# Substitutions in a minibinder against a Bacillales enzyme

The target is a catechol 2,3-dioxygenase-like lactoylglutathione lyase family enzyme from Bacillales.

Target sequence: MSHSLFNGIHYIRIPVVNLSESVSWYSECLQFTLKFNRGDLAVLSLEEGPLFVLVEADENSRGHFFKNGEPEFSVGLTTSNINRLYNYLVDQDVKVEPIQEDEGHQFFHFYDPNGNKLQVHN

Starting binder sequence: SLPGLQTPQGAMFYILRVLKKYDAEEAIPIFKEAFKEASPEVKKLIQQVIDFLEAEVAARRNQ

Predicted structure:
Amino acid sequence: MSHSLFNGIHYIRIPVVNLSESVSWYSECLQFTLKFNRGDLAVLSLEEGPLFVLVEADENSRGHFFKNGEPEFSVGLTTSNINRLYNYLVDQDVKVEPIQEDEGHQFFHFYDPNGNKLQVHN
Amino acid sequence: SLPGLQTPQGAMFYILRVLKKYDAEEAIPIFKEAFKEASPEVKKLIQQVIDFLEAEVAARRNQ
Repeated sequence: MSHSLFNGIHYIRIPVVNLSESVSWYSECLQFTLKFNRGDLAVLSLEEGPLFVLVEADENSRGHFFKNGEPEFSVGLTTSNINRLYNYLVDQDVKVEPIQEDEGHQFFHFYDPNGNKLQVHN
Repeated sequence: SLPGLQTPQGAMFYILRVLKKYDAEEAIPIFKEAFKEASPEVKKLIQQVIDFLEAEVAARRNQ
């Protein structure tokens, strides 16, 4: 019997500029569940995965990294219907990039109101 | 006393564990018991999360 050194990923933290606006966007637009709002951070969740913690931070903070001078997502999400999600996000005026395909999987990138780059795939 | 209920950082770890595992209705009584064990500084934070969850439950019932 082997033991892992860690039990799991408890939470991730995403910097945001305006907490109340970002909480509204993630909970109402993306339908994340708001579990707690402390005023300087908020705890959100989906059905699975780590807690999604929004932290009010400096404007130049990023919830993604850069590769070859271009934004690269840190957080990947899954969806059961990528075309329906894509059309929904377009209808909500979310900044999205075109759907791409790789080895039978479809994915696209989109941005939150803070400019954080996220990926979703099926 | 429970470990993690004596400092604000430890209390946040505890709060996050409860919030990840339980919905609001289940979490409220858990936090009320933790309140009894918490330091005075931590009691303020635990009360804040209780107040938030009770407001959320009340809001759902009024929809």

All structures and binding outcomes here are computed predictions, not measurements.

## 1. Asp23Trp/Gln48Tyr

How does predicted affinity change with Asp23Trp/Gln48Tyr in the binder?

It falls sharply, and no reliable complex emerges. Gln48, in helix 3, originally rests against target Phe36 and hydrogen-bonds to the backbone of target Arg38, while loop residue Asp23 makes no lasting contact. Either aromatic replacement could be responsible. The starting binder remains the parent sequence.

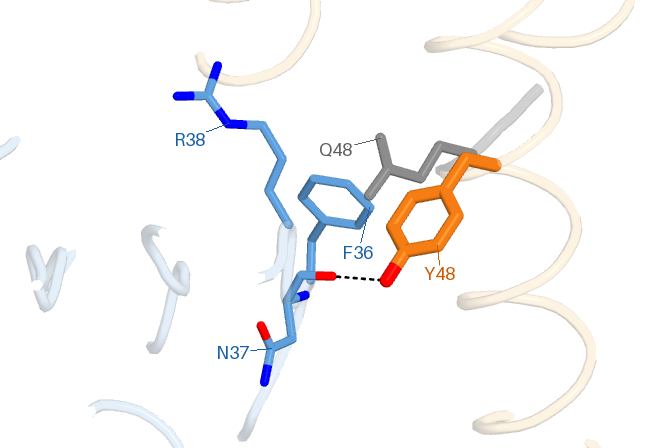
Gln48Tyr, with the old side chain gray, the new one orange, and target Phe36, Asn37 and Arg38 blue. In every panel, a dashed line is a polar contact in that particular model; the text follows the consensus of the predictions, so the two can differ.

## 2. Gln9Glu/Leu53Asn

My budget covers only variants predicted to bind better. Does Gln9Glu/Leu53Asn qualify?

It qualifies; predicted binding goes up. Leu53 only grazes target Lys35, whereas the asparagine amide hydrogen-bonds to that residue's backbone. Binder Met12 and Leu45 also gain packing against target Phe36, and the Leu16 backbone bonds to target His10. Position 9 stays off the interface, so Asn53 is the likelier contributor, though it is not tested alone. Both substitutions enter the parent sequence.

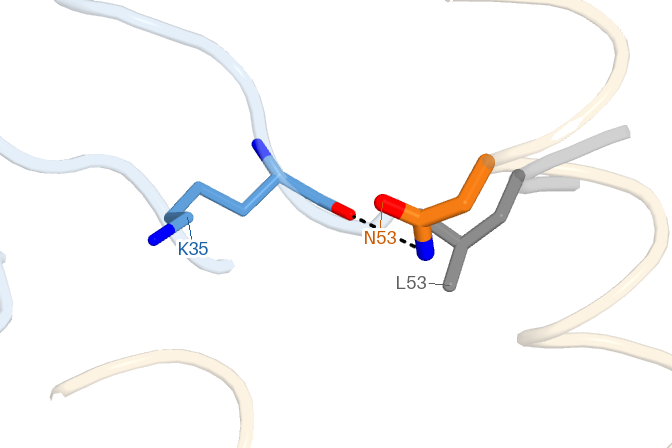
Leu53Asn beside target Lys35.

## 3. Lys20Gln/Tyr22Arg

Would Lys20Gln/Tyr22Arg strengthen the binder's modelled grip?

No, it weakens the modelled grip. Lys20 lies against target His10, Pro50 and Leu51 and hydrogen-bonds to the Gly49 backbone; the shorter glutamine retains only Leu51. Position 22 loses its backbone hydrogen bond to target Lys35, and binder Leu19 loses target Val43. Either substitution may contribute, and neither is kept.

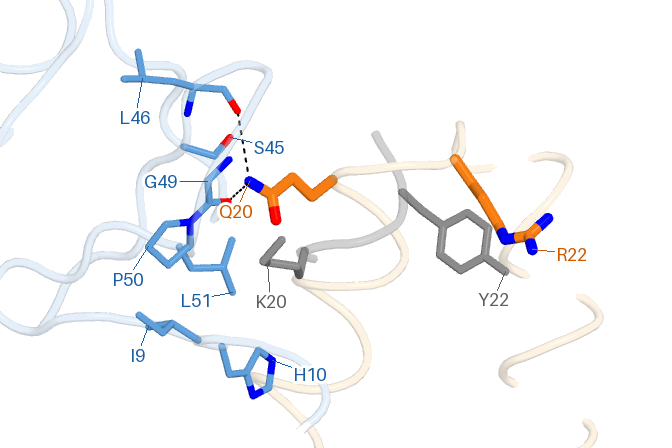
Lys20Gln/Tyr22Arg with target residues including His10, Gly49, Pro50 and Leu51.

## 4. Gly4Gln/Glu56Val

Would Gly4Gln/Glu56Val tighten or loosen the predicted hold on the target?

It is predicted to tighten it, though the contacts do not explain why. Loop position 4 has no stable target partner, and position 56 merely brushes target Leu34 before and after. Both substitutions join the parent sequence.

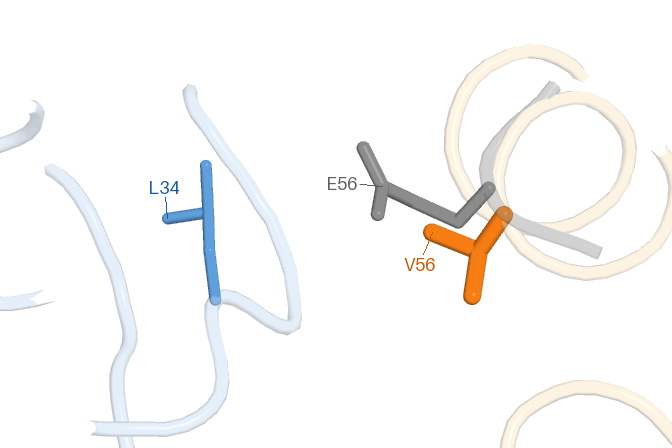
Glu56Val near target Leu34.

## 5. Tyr22Ile/Phe52Leu

Does Tyr22Ile/Phe52Leu improve computed recognition of the target?

No, computed recognition worsens greatly, leaving no trustworthy pose. In the parent sequence, which stands, Phe52 covers target Leu34, Lys35 and Phe36, and the Tyr22 backbone bonds to that same lysine. Leucine may cover this strand less well than a flat ring, but Ile22 could also be at fault.

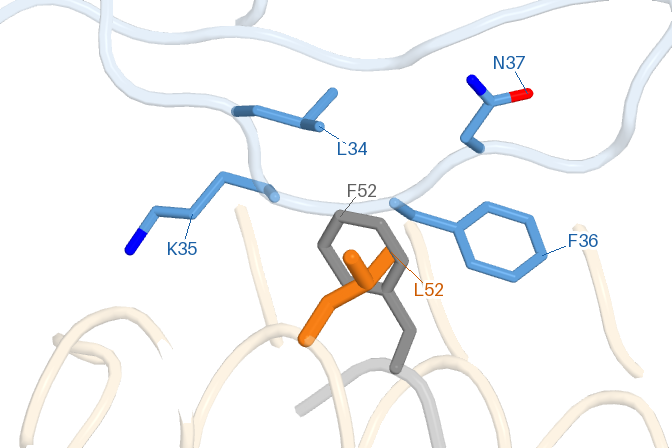
Phe52Leu with target Leu34, Lys35, Phe36 and Asn37.

## 6. Phe13Val/Phe52Met

Can Phe13Val/Phe52Met be regarded as beneficial for predicted engagement?

No, it is predicted to be highly detrimental and is dropped. Met52 keeps target Leu34 and Phe36 but exchanges Lys35 for Asn37, while position 13 loses a faint contact with target Tyr11. A flexible side chain may be a poor replacement for the ring at 52, even when hydrophobic.

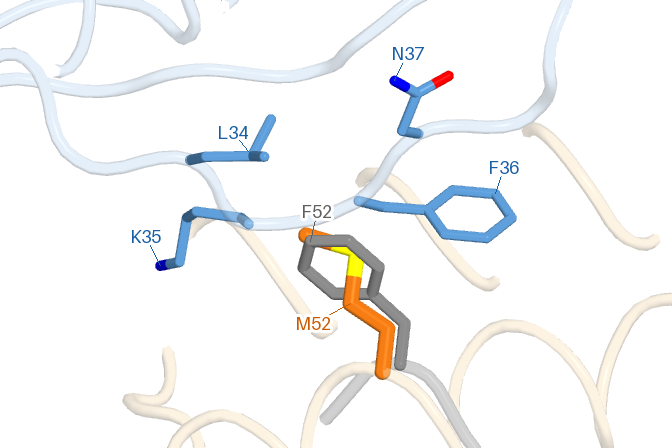
Phe52Met alongside target Leu34 through Asn37.

## 7. Phe13Tyr/Val49Glu

What happens to predicted affinity with Phe13Tyr/Val49Glu?

It falls steeply, and the binder cannot be placed reliably. Phe13 only skims target His10 and Tyr11, whereas Val49 sits against target Phe36. Putting a carboxylate against that nonpolar ring is plausibly the greater cost. The parent sequence is unchanged.

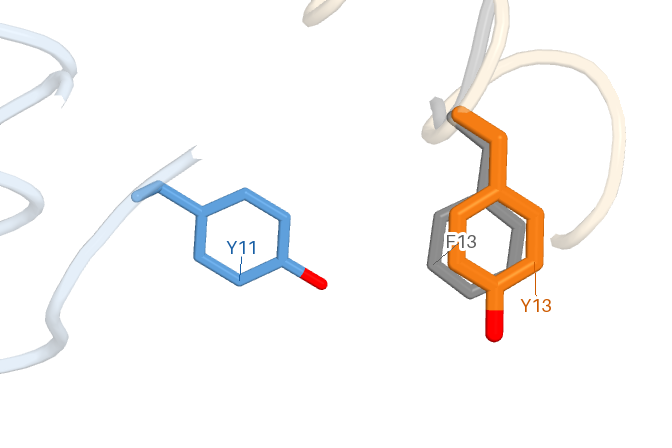
Phe13Tyr near target Tyr11, with the variant laid onto the parent's pose.

## 8. Gln48Trp/Val49Trp

I can afford only variants with better expected binding. Does Gln48Trp/Val49Trp make the cut?

It doesn't; expected binding drops heavily, with no convincing complex. Both original residues already touch target Phe36, so adjacent tryptophans may overcrowd this face of helix 3. Neither is retained.

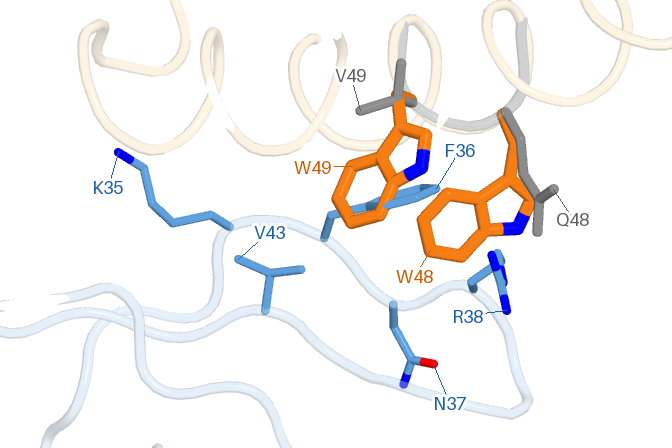
Gln48Trp/Val49Trp laid onto the parent's pose, with target Lys35 through Arg38 and Val43.

## 9. Arg17Asp/Lys20Leu/Asn53His

Would Arg17Asp/Lys20Leu/Asn53His strengthen predicted binding?

No, predicted binding is much weaker, and the variant is discarded. Leu20 loses target Pro50 and the Gly49 hydrogen bond, and His53 loses the bond to target Lys35. Asp17 bonds to target His10 through its own backbone but lacks arginine's packing, and binder Leu19 leaves target Phe36. The lost bonds to the target's backbone plausibly matter.

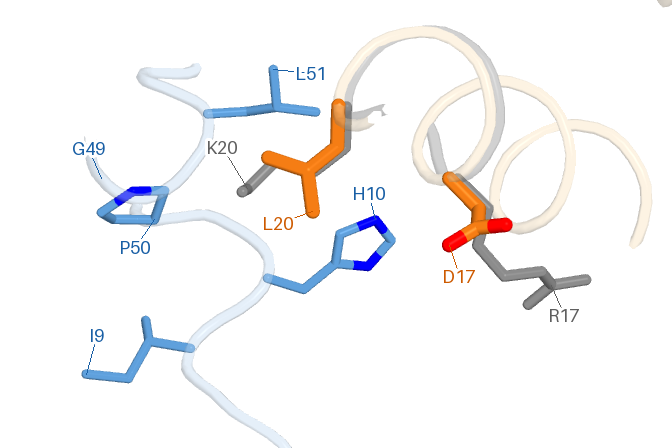
Arg17Asp/Lys20Leu with target Ile9, His10, Gly49, Pro50 and Leu51.

## 10. Leu16Lys/Lys20Leu

Would Leu16Lys/Lys20Leu tighten or loosen the modelled grip?

It loosens the modelled grip greatly, so the parent sequence stays. Lys16 keeps target His10, Tyr11 and Leu51 but loses Val43, and its charge probably suits this hydrophobic patch poorly. Leu20 preserves lysine's packing, but its side chain cannot hydrogen-bond to target Gly49. Binder Met12 and Leu19 also lose target Phe36.

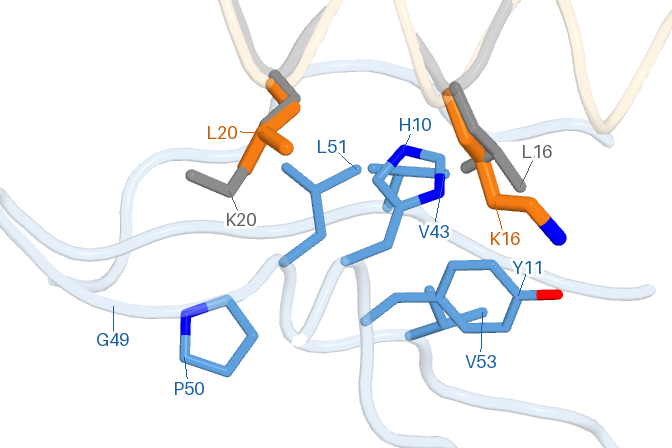
Leu16Lys/Lys20Leu with target residues including Tyr11, Val43, Gly49 and Leu51.

## 11. Phe13Asp/Lys21Glu/Ile28Val

Does Phe13Asp/Lys21Glu/Ile28Val confer better predicted recognition?

Yes, predicted recognition improves, and all three substitutions enter the parent sequence. Position 13 still grazes target His10 but no longer Tyr11, while positions 21 and 28 make no persistent target contact. The binder becomes more negatively charged, but the contacts leave the gain unexplained.

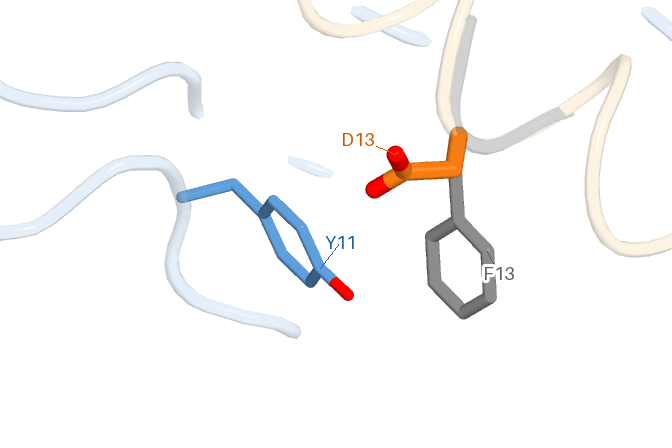
Phe13Asp near target Tyr11.

## 12. Arg17Gly/Leu45Ser

Is Arg17Gly/Leu45Ser beneficial for computed engagement?

No, it is computed to be detrimental and is set aside. Gly17 gives up the packing and backbone hydrogen bond with target His10. Small, polar Ser45 loses leucine's contacts with target Phe36 and Arg38, and binder Met12 also leaves Phe36. Reduced packing is a likely cause, and glycine may destabilize helix 1.

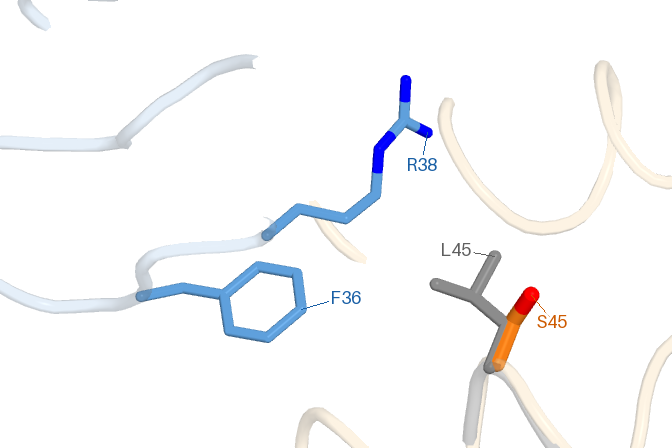
Leu45Ser with target Phe36 and Arg38.

## 13. Arg17Glu/Phe35Tyr

How does predicted affinity respond to Arg17Glu/Phe35Tyr?

It holds roughly steady, and the parent sequence is retained. Glu17 still lies against target His10, though without the backbone hydrogen bond, and binder position 35 in helix 2 remains off the interface. Positive charge at 17 therefore appears dispensable.

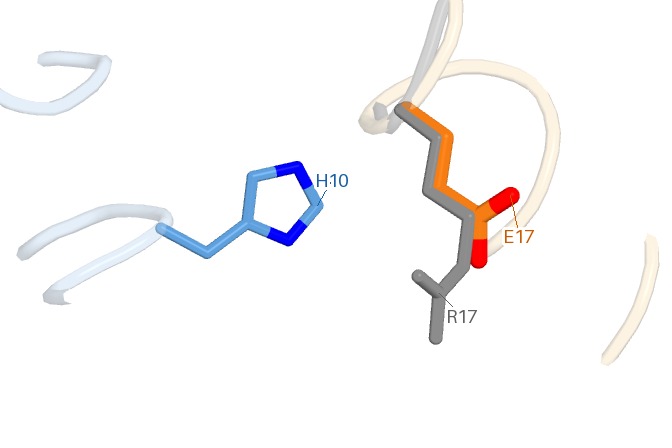
Arg17Glu beside target His10.

## 14. Tyr22Ser/Phe52Glu

If I fund only predicted improvements in binding, does Tyr22Ser/Phe52Glu qualify?

It doesn't; predicted binding plunges, with no dependable pose. Glutamate puts a charge where Phe52 covers target Leu34, Lys35 and Phe36, probably spoiling that packing. Ser22 may also unsettle the loop whose backbone bonds to target Lys35. Neither is kept.

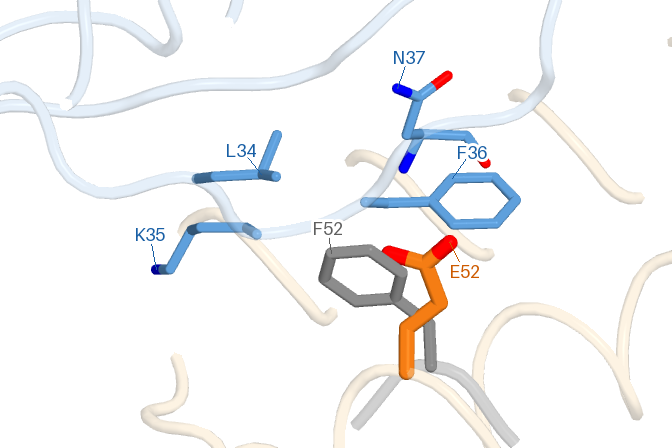
Phe52Glu with target Leu34 through Asn37.

## 15. Leu19Glu/Lys20Arg

Would Leu19Glu/Lys20Arg strengthen the expected grip?

No, the expected grip weakens severely, and the binder's placement becomes uncertain. Leu19 nestles against target Lys35, Phe36 and Val43, where burying glutamate is probably costly. Arginine preserves the charge at 20 but may not reproduce lysine's fit near target Gly49. The parent sequence stands.

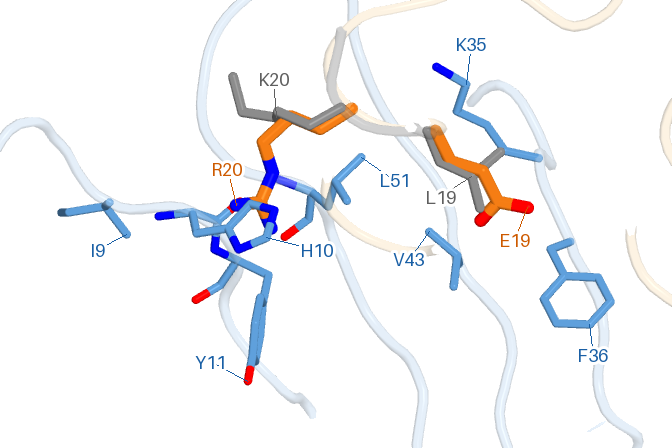
Leu19Glu/Lys20Arg laid onto the parent's pose, with target residues including His10, Lys35, Phe36 and Val43.

## 16. Leu16Met/Arg17Tyr/Leu45Trp

Would Leu16Met/Arg17Tyr/Leu45Trp tighten or loosen predicted binding?

It loosens predicted binding greatly and is not adopted. Met16 preserves leucine's contacts, but Tyr17 scarcely reaches target His10, and Trp45 keeps target Arg38 while losing Phe36. Binder Ile15 gains target Phe36, yet binder Lys20 loses its bond to target Gly49. The bulky aromatics may shift how the helices sit.

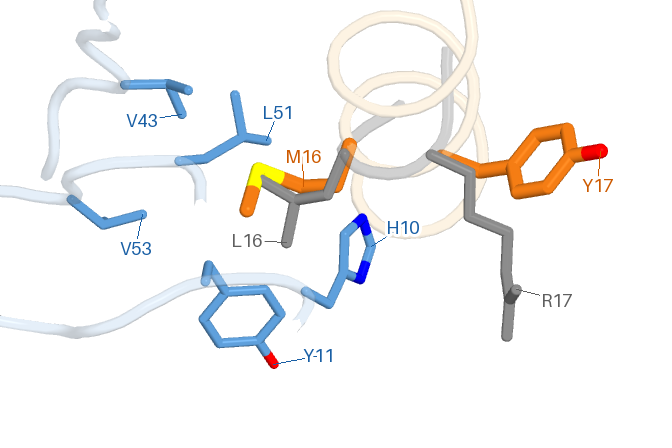
Leu16Met/Arg17Tyr with target His10, Tyr11, Val43, Leu51 and Val53.

## What the target wants from a binder

The best design carries Gly4Gln/Gln9Glu/Phe13Asp/Lys21Glu/Ile28Val/Leu53Asn/Glu56Val. It has a confidently modelled interface and is predicted to bind far better than the starting binder.

Final sequence: SLPQLQTPEGAMDYILRVLKEYDAEEAVPIFKEAFKEASPEVKKLIQQVIDFNEAVVAARRNQ

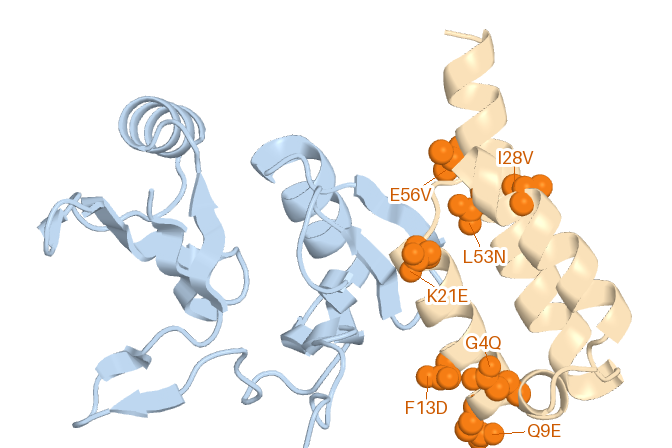
The final complex, with the target pale blue, the binder pale orange and side chains that differ from the start as orange spheres.

In binder helix 1, the predictions favor hydrophobic Leu16 against target Tyr11, Val43 and Leu51, and Leu19 against target Lys35, Phe36 and Val43. Lys20 supplies both packing and a hydrogen-bond donor for target Gly49. Position 17 appears to suit arginine or glutamate lying against target His10.

In helix 3, they favor aromatic Phe52 across target Leu34 through Phe36, with Leu45, Gln48 and Val49 joining helix 1's Met12 around that target phenylalanine. The binder's Asn53 amide and Tyr22 backbone add hydrogen bonds to target Lys35.

The predictions disfavor variants with charge at 16, 19, 49 or 52, large aromatics at 45, 48 or 49, small residues at 17 and 45, or replacements for Lys20, Tyr22 or Phe52. Because substitutions always come in groups, these individual preferences are inferences. The predicted gains all come from changing positions with little or no initial target contact while leaving the central contact residues in place.